Substitutions in a minibinder against the antirestriction protein ArdA

The target was the bacterial antirestriction protein ArdA: MIKIYITDLAAYNNGHLIGEWIELPMDEEKLQGKITEILSTGAEVCGDGEHEEIFITDYESEFMRINEYDSIKKLNEIAEAVEGLGENELKAIRFLMDNNLANDFEEAIERYEDVIIHENVTMEDIAYDFINECYGVDSLPSIIANNIDYEAIGRELEMDGRYFEVDSDIFEYLG

The starting minibinder was: GVEEFVENVARSVLEAFPHFSELMRVKLLRGDLIKYAEEAGFSEEEIKPYLSLEARRRLLEEGQ

All structures and binding effects described here are computed estimates, which only experiments could confirm.

Round 1. F20M, in a loop of the binder, left computed binding about level. Phe20 had rested against the target's Cys134, and methionine did the same, while the binder's Phe17 gained a contact with the target's Tyr135. One hydrophobic side chain apparently stood in for another, so the aromatic ring seemed dispensable. The starting design remained the incumbent, the best design so far and the parent of the next variant.

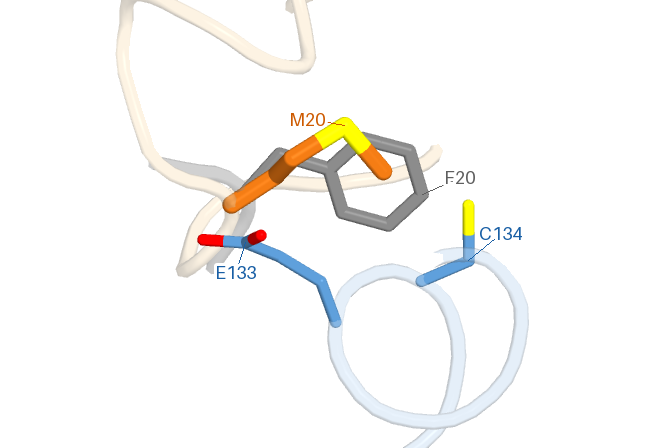
F20M beside the target's Glu133 and Cys134, with the old side chain in gray, the new one in orange and target residues in blue. Here and below, any dashes link polar atoms that lie close in one sampled model; only those that persist from model to model count as bonds in the text.

Round 2. R30Q, in the binder's second helix, was predicted to be damaging. Arg30 had lain against the target's Arg162, despite their like charges, and had hydrogen-bonded to the backbone of the target's Gly175. The glutamine variant could not be placed reliably on the target. Removing the positive charge may have relieved some repulsion, but the long side chain and its hydrogen bond were probably worth more.

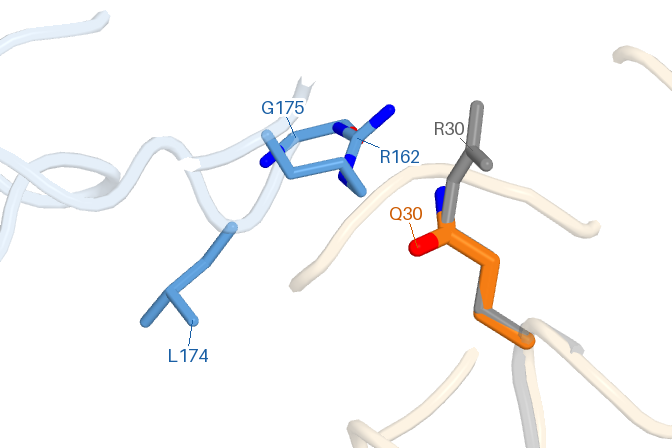
R30Q, laid onto the earlier design's pose, with the target's Arg162, Leu174 and Gly175.

Round 3. Computed binding went down with M24D, also in the second helix. Met24 had nestled against the target's Phe130, Glu133 and Cys134, and with aspartate the model gave no dependable complex. A short, charged side chain would be expected to cover this partly hydrophobic patch poorly and to repel the glutamate within it.

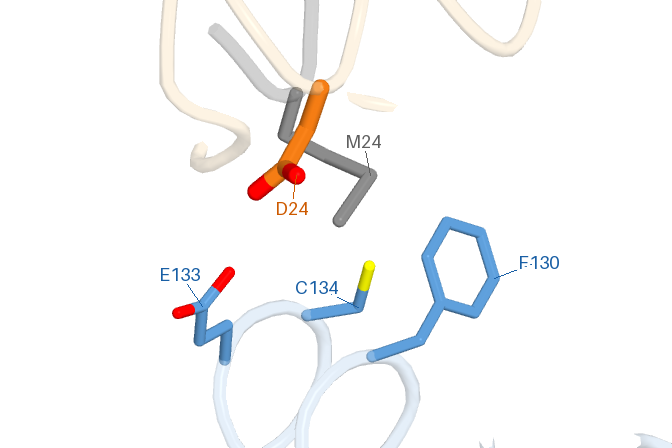
M24D with the target's Phe130, Glu133 and Cys134.

Round 4. The loop substitution F20H was predicted to be tolerated, and the incumbent stayed. The variant's placement was uncertain, so it was unclear whether histidine kept the contact that Phe20 had made with the target's Cys134. The level result again suggested, though tentatively, that phenylalanine offered nothing special here.

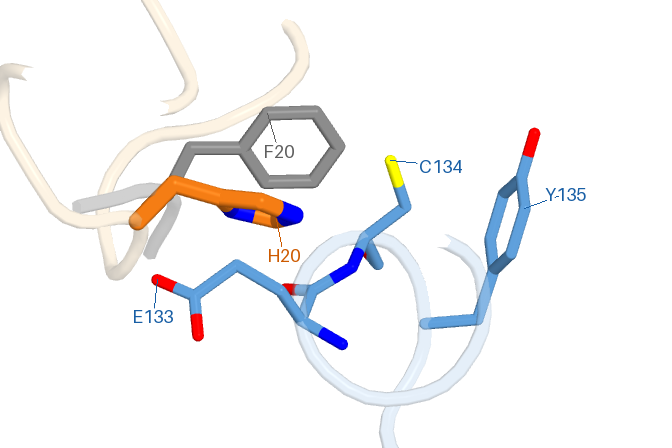
F20H near the target's Glu133, Cys134 and Tyr135.

Round 5. With R30M in the second helix, computed binding went down. No trustworthy arrangement emerged to compare with Arg30's contacts to the target's Arg162 and Gly175. Methionine keeps much of arginine's length but has no side-chain hydrogen-bond donor, so a long, flexible side chain alone did not appear to be enough.

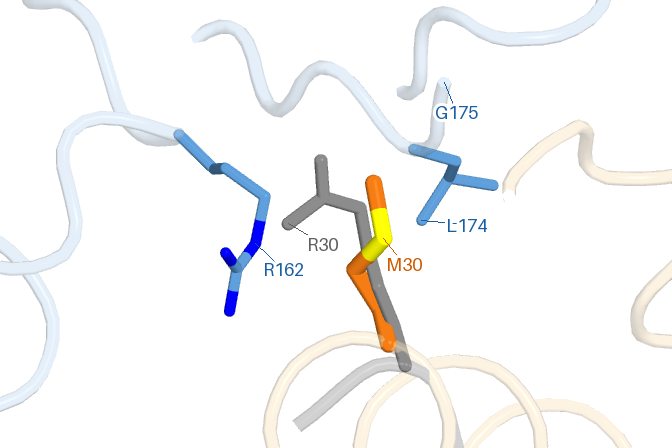
R30M with the target's Arg162, Leu174 and Gly175.

Round 6. L23S, in the second helix, was predicted to be damaging. Leu23 had made hydrophobic contact with the target's Ile116 and Leu174, whereas the serine variant had no well-defined bound position. Serine is small and polar, and it probably left those two aliphatic side chains without a partner.

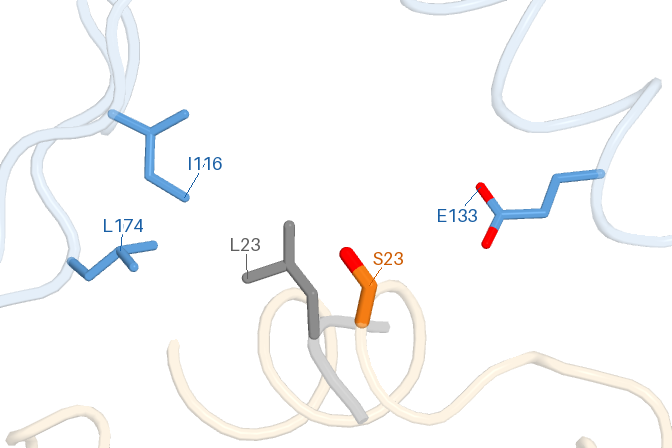
L23S among the target's Ile116, Glu133 and Leu174.

Round 7. F20R in the binder's loop sent computed binding down. Phe20 had touched the target's Cys134, but the arginine variant could not be modelled in place with confidence. Since methionine and histidine had been tolerated, the likelier problem was the arrival of a long, fully charged side chain, more than the loss of the ring.

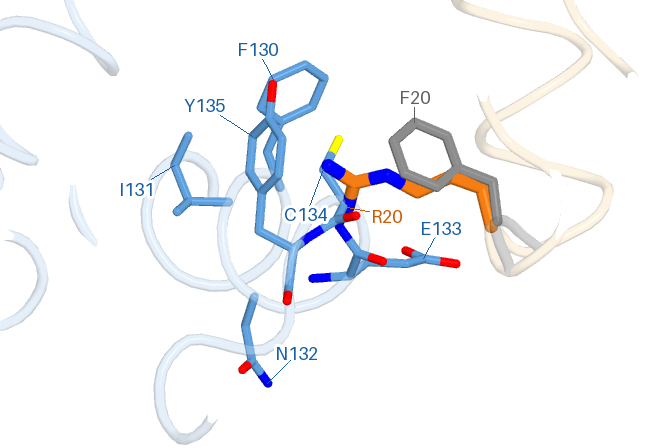
F20R, laid onto the earlier design's pose, with the target's stretch from Phe130 to Tyr135.

Round 8. The double substitution L23W/M24H, in the second helix, was predicted to be damaging. In the incumbent, Leu23 met the target's Ile116 and Leu174, and Met24 met its Phe130, Glu133 and Cys134. The variant yielded no reliable complex. Tryptophan may have been too bulky, or histidine too polar, but their effects could not be separated.

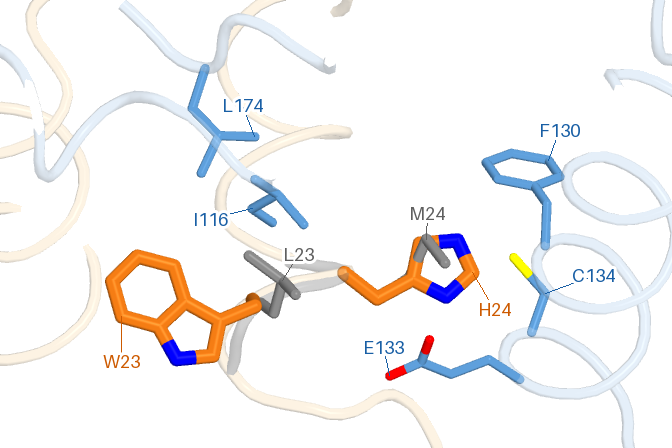
L23W/M24H, laid onto the earlier design's pose, with the target's Ile116, Phe130, Glu133, Cys134 and Leu174.

Round 9. With K27R in the second helix, computed binding went up. Lys27 had formed a salt bridge with the target's Glu172 and leaned on its Leu174. Arginine kept the salt bridge and gave up the leucine contact, so the contacts alone did not explain the gain. Its longer reach and flat guanidinium group, which can donate paired hydrogen bonds to a carboxylate, may have suited the glutamate better. This variant became the incumbent.

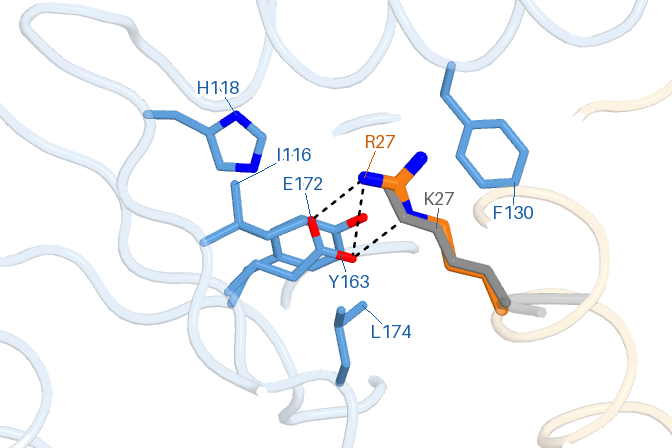
K27R with the target's Ile116, His118, Phe130, Tyr163, Glu172 and Leu174.

Round 10. S21W, in the loop just before the second helix, was predicted to be damaging. Ser21 had hydrogen-bonded to the target's Glu133, and with tryptophan the binding geometry became uncertain. A large indole ring was unlikely to reproduce a bond made by a small hydroxyl close to the backbone, and it may also have crowded the loop.

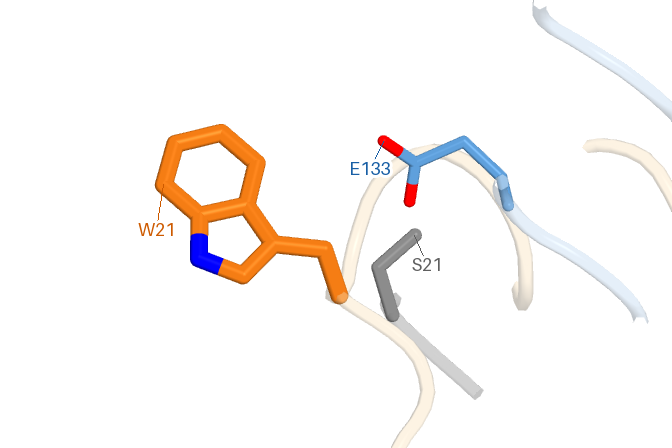
S21W beside the target's Glu133.

Round 11. Computed binding went down with S21P/L23I, which altered both the loop and the second helix. Pro21 touched the target's Glu133 but lacked serine's hydrogen bond to it. Ile23 kept leucine's contact with the target's Leu174 and lost the one with Ile116. The binder's Phe20 gained a contact with the target's Tyr135, which evidently did not compensate. Either loss could have mattered, since neither substitution was tried alone.

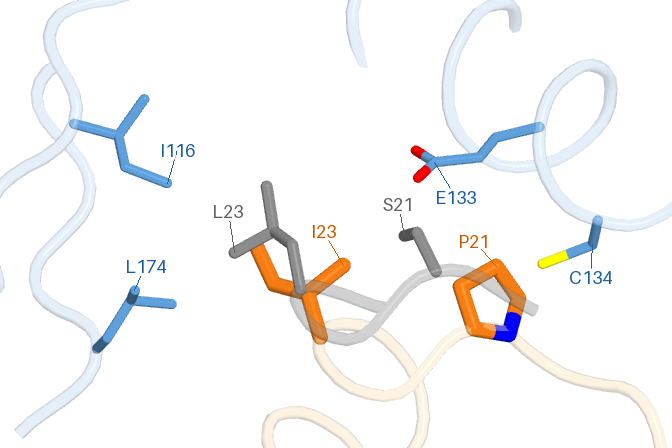
S21P/L23I with the target's Ile116, Glu133, Cys134 and Leu174.

Round 12. L23R, in the second helix, was predicted to be severely damaging. Leucine had fitted against the target's Ile116 and Leu174, and the arginine variant found no convincing fit. Burying a charge against hydrocarbon side chains is costly, because it loses water without gaining a polar partner. Together with L23S, this suggested that the position needed a hydrophobic residue.

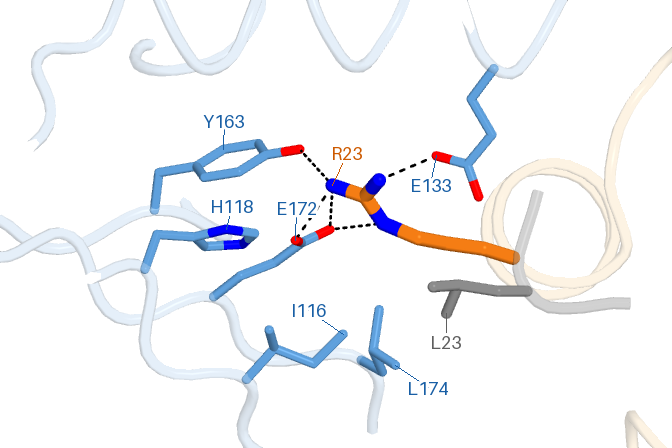
L23R with the target's Ile116, His118, Glu133, Tyr163, Glu172 and Leu174.

Round 13. R30E reversed a charge in the second helix, and computed binding went down. In the incumbent, Arg30 sat near the target's Arg162, so glutamate could in principle have turned repulsion into attraction. The variant's placement was too doubtful to show any such pairing, and the contacts left the decline unexplained. Glutamine, methionine and glutamate had now all fallen short of arginine, so a nearby like charge was a poor guide to what needed changing.

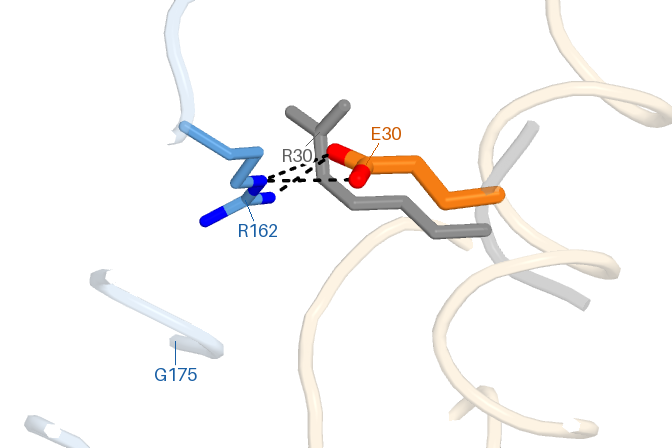
R30E near the target's Arg162 and Gly175.

Round 14. N8R, in the binder's first helix, left computed binding essentially unchanged. Neither asparagine nor arginine made a lasting contact with the target. A position outside the interface can often accept a different size and charge, and that seemed to apply here. The incumbent kept Asn8.

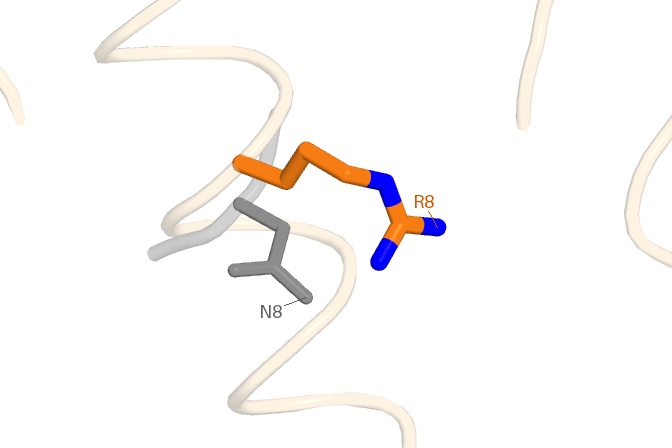
N8R on the binder, with no target residue near enough to be drawn.

Round 15. E22Q/G31M, both in the second helix, was predicted to be advantageous. Position 22 made no persistent contact with the target before or after. Gly31 had made none either, but Met31 reached the target's Phe130 and Leu157, and the binder's Leu28 also came to lie against that phenylalanine. A larger hydrophobic interface was the most visible explanation, although removing a negative charge near an acidic target could also have helped, and neither substitution was tested separately. Both were carried into the new incumbent, alongside K27R.

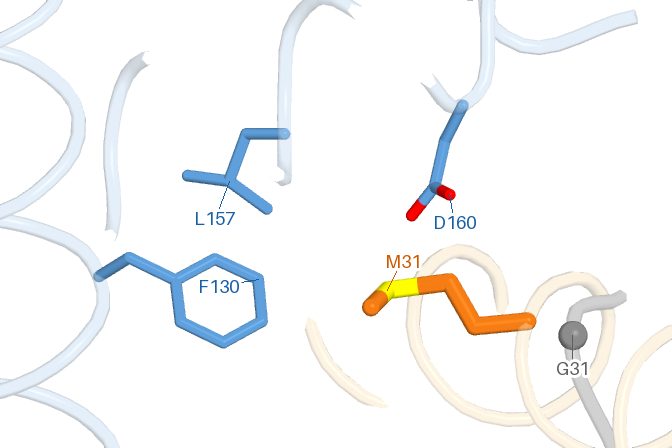
G31M with the target's Phe130, Leu157 and Asp160.

Round 16. With F20A in the loop, computed binding went up sharply. Alanine gave up phenylalanine's contact with the target's Cys134 and only grazed its Glu133. The gains appeared elsewhere: the binder's Phe17 and Leu28 both met the target's Cys134, and the binder's Ser21 added a backbone hydrogen bond to the target's Glu133. Removing bulk probably let these neighbours settle closer, which would also explain why the larger methionine, histidine and arginine had brought no benefit, though they were tried in an earlier design. F20A joined the incumbent.

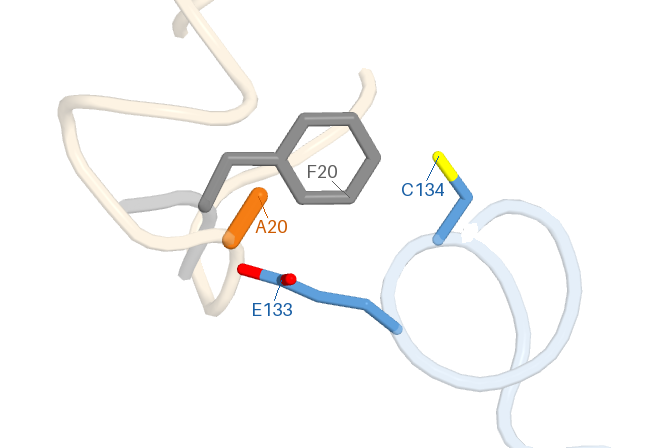
F20A beside the target's Glu133 and Cys134.

Round 17. R27F, in the second helix, drove computed binding steeply down. Arg27 had formed the salt bridge with the target's Glu172, which phenylalanine cannot make, and the variant had no credible bound arrangement. Both lysine and arginine had supported that bridge, so a positive charge seemed to matter more here than added hydrophobic surface.

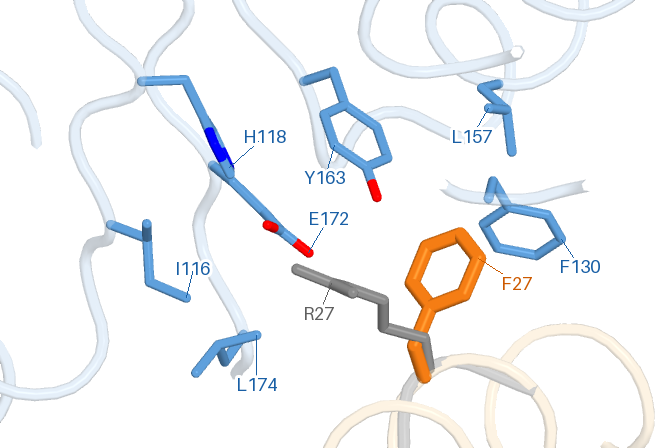
R27F, laid onto the earlier design's pose, with the target's Ile116, His118, Phe130, Leu157, Tyr163, Glu172 and Leu174.

Round 18. The loop substitution S21H was predicted to be damaging. Ser21 had held the target's Glu133 through both backbone and side-chain hydrogen bonds, whereas His21 made no consistent contact with the target. Histidine can form hydrogen bonds, so polarity alone was apparently insufficient. As with tryptophan, the larger side chain probably could not match serine's close approach.

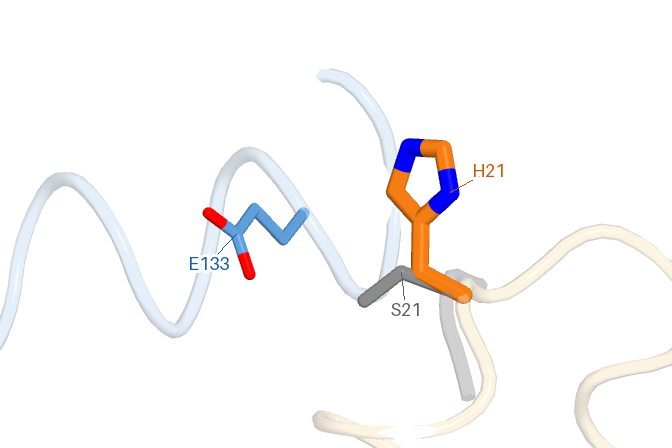
S21H beside the target's Glu133.

Round 19. Computed binding went far down with M24Y in the second helix. Tyrosine retained methionine's contacts with the target's Phe130 and Glu133 but lost the one with Cys134. The binder's Arg27 gained a contact with the target's Phe130, while the binder's Ser21 lost a hydrogen bond to the target's Glu133. The rigid ring may have fitted poorly where flexible methionine could adapt, disturbing the neighbouring loop as well. The incumbent was retained.

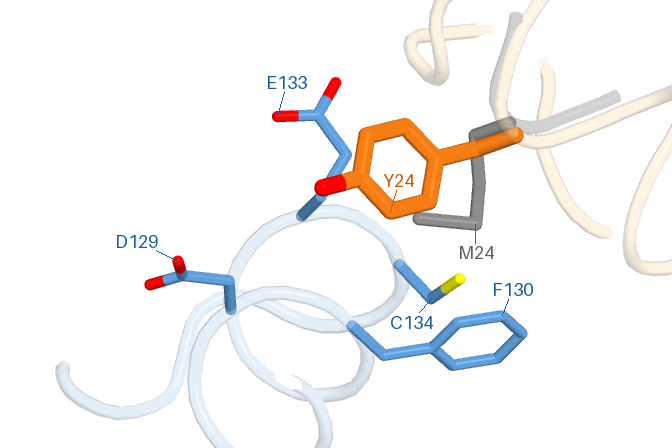
M24Y with the target's Asp129, Phe130, Glu133 and Cys134.

The best design overall was the incumbent from round 16, which carried F20A/E22Q/K27R/G31M. Its computed binding was far above that of the start, and its interface was modelled with confidence.

Its sequence was: GVEEFVENVARSVLEAFPHASQLMRVRLLRMDLIKYAEEAGFSEEEIKPYLSLEARRRLLEEGQ

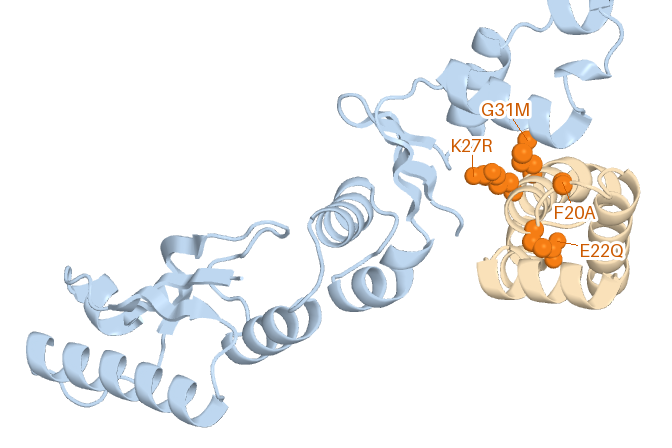
The whole final complex, with the target in pale blue, the binder in pale orange and the side chains that differ from the start as orange spheres.

Against ArdA, the predictions favored a hydrophobic face on the binder's second helix. The binder's Leu23 covered the target's Ile116 and Leu174, while its Met24, Leu28 and Met31 gathered around the target's Phe130 and extended to Cys134 and Leu157. Leucine suited position 23 and flexible methionine suited position 24. Methionine at position 31 widened this face, although its predicted benefit was seen only together with E22Q.

Around that face, the predictions favored specific polar side chains on the binder: arginine at position 27 for the salt bridge with the target's Glu172, serine at position 21 for hydrogen bonds to the target's Glu133, and arginine at position 30 despite the target's nearby Arg162. At position 20 they favored a small residue, which seemed to make room for its neighbours, including the binder's Phe17 against the target's Cys134 and Tyr135.

The binder's fourth helix supplied further modelled contacts that no round tested. Its Leu53 lay against the target's Asp114 and Leu174, its Glu54 formed a salt bridge with the target's Arg111 while sitting near the like-charged Asp114, and its Arg56 hydrogen-bonded to the backbone of the target's Leu174.

The binder changes to avoid, according to the predictions, were polar or charged residues at position 23, aspartate or tyrosine at position 24, large rings at position 21, arginine at position 20, loss of the positive charge at position 27, and replacement of Arg30.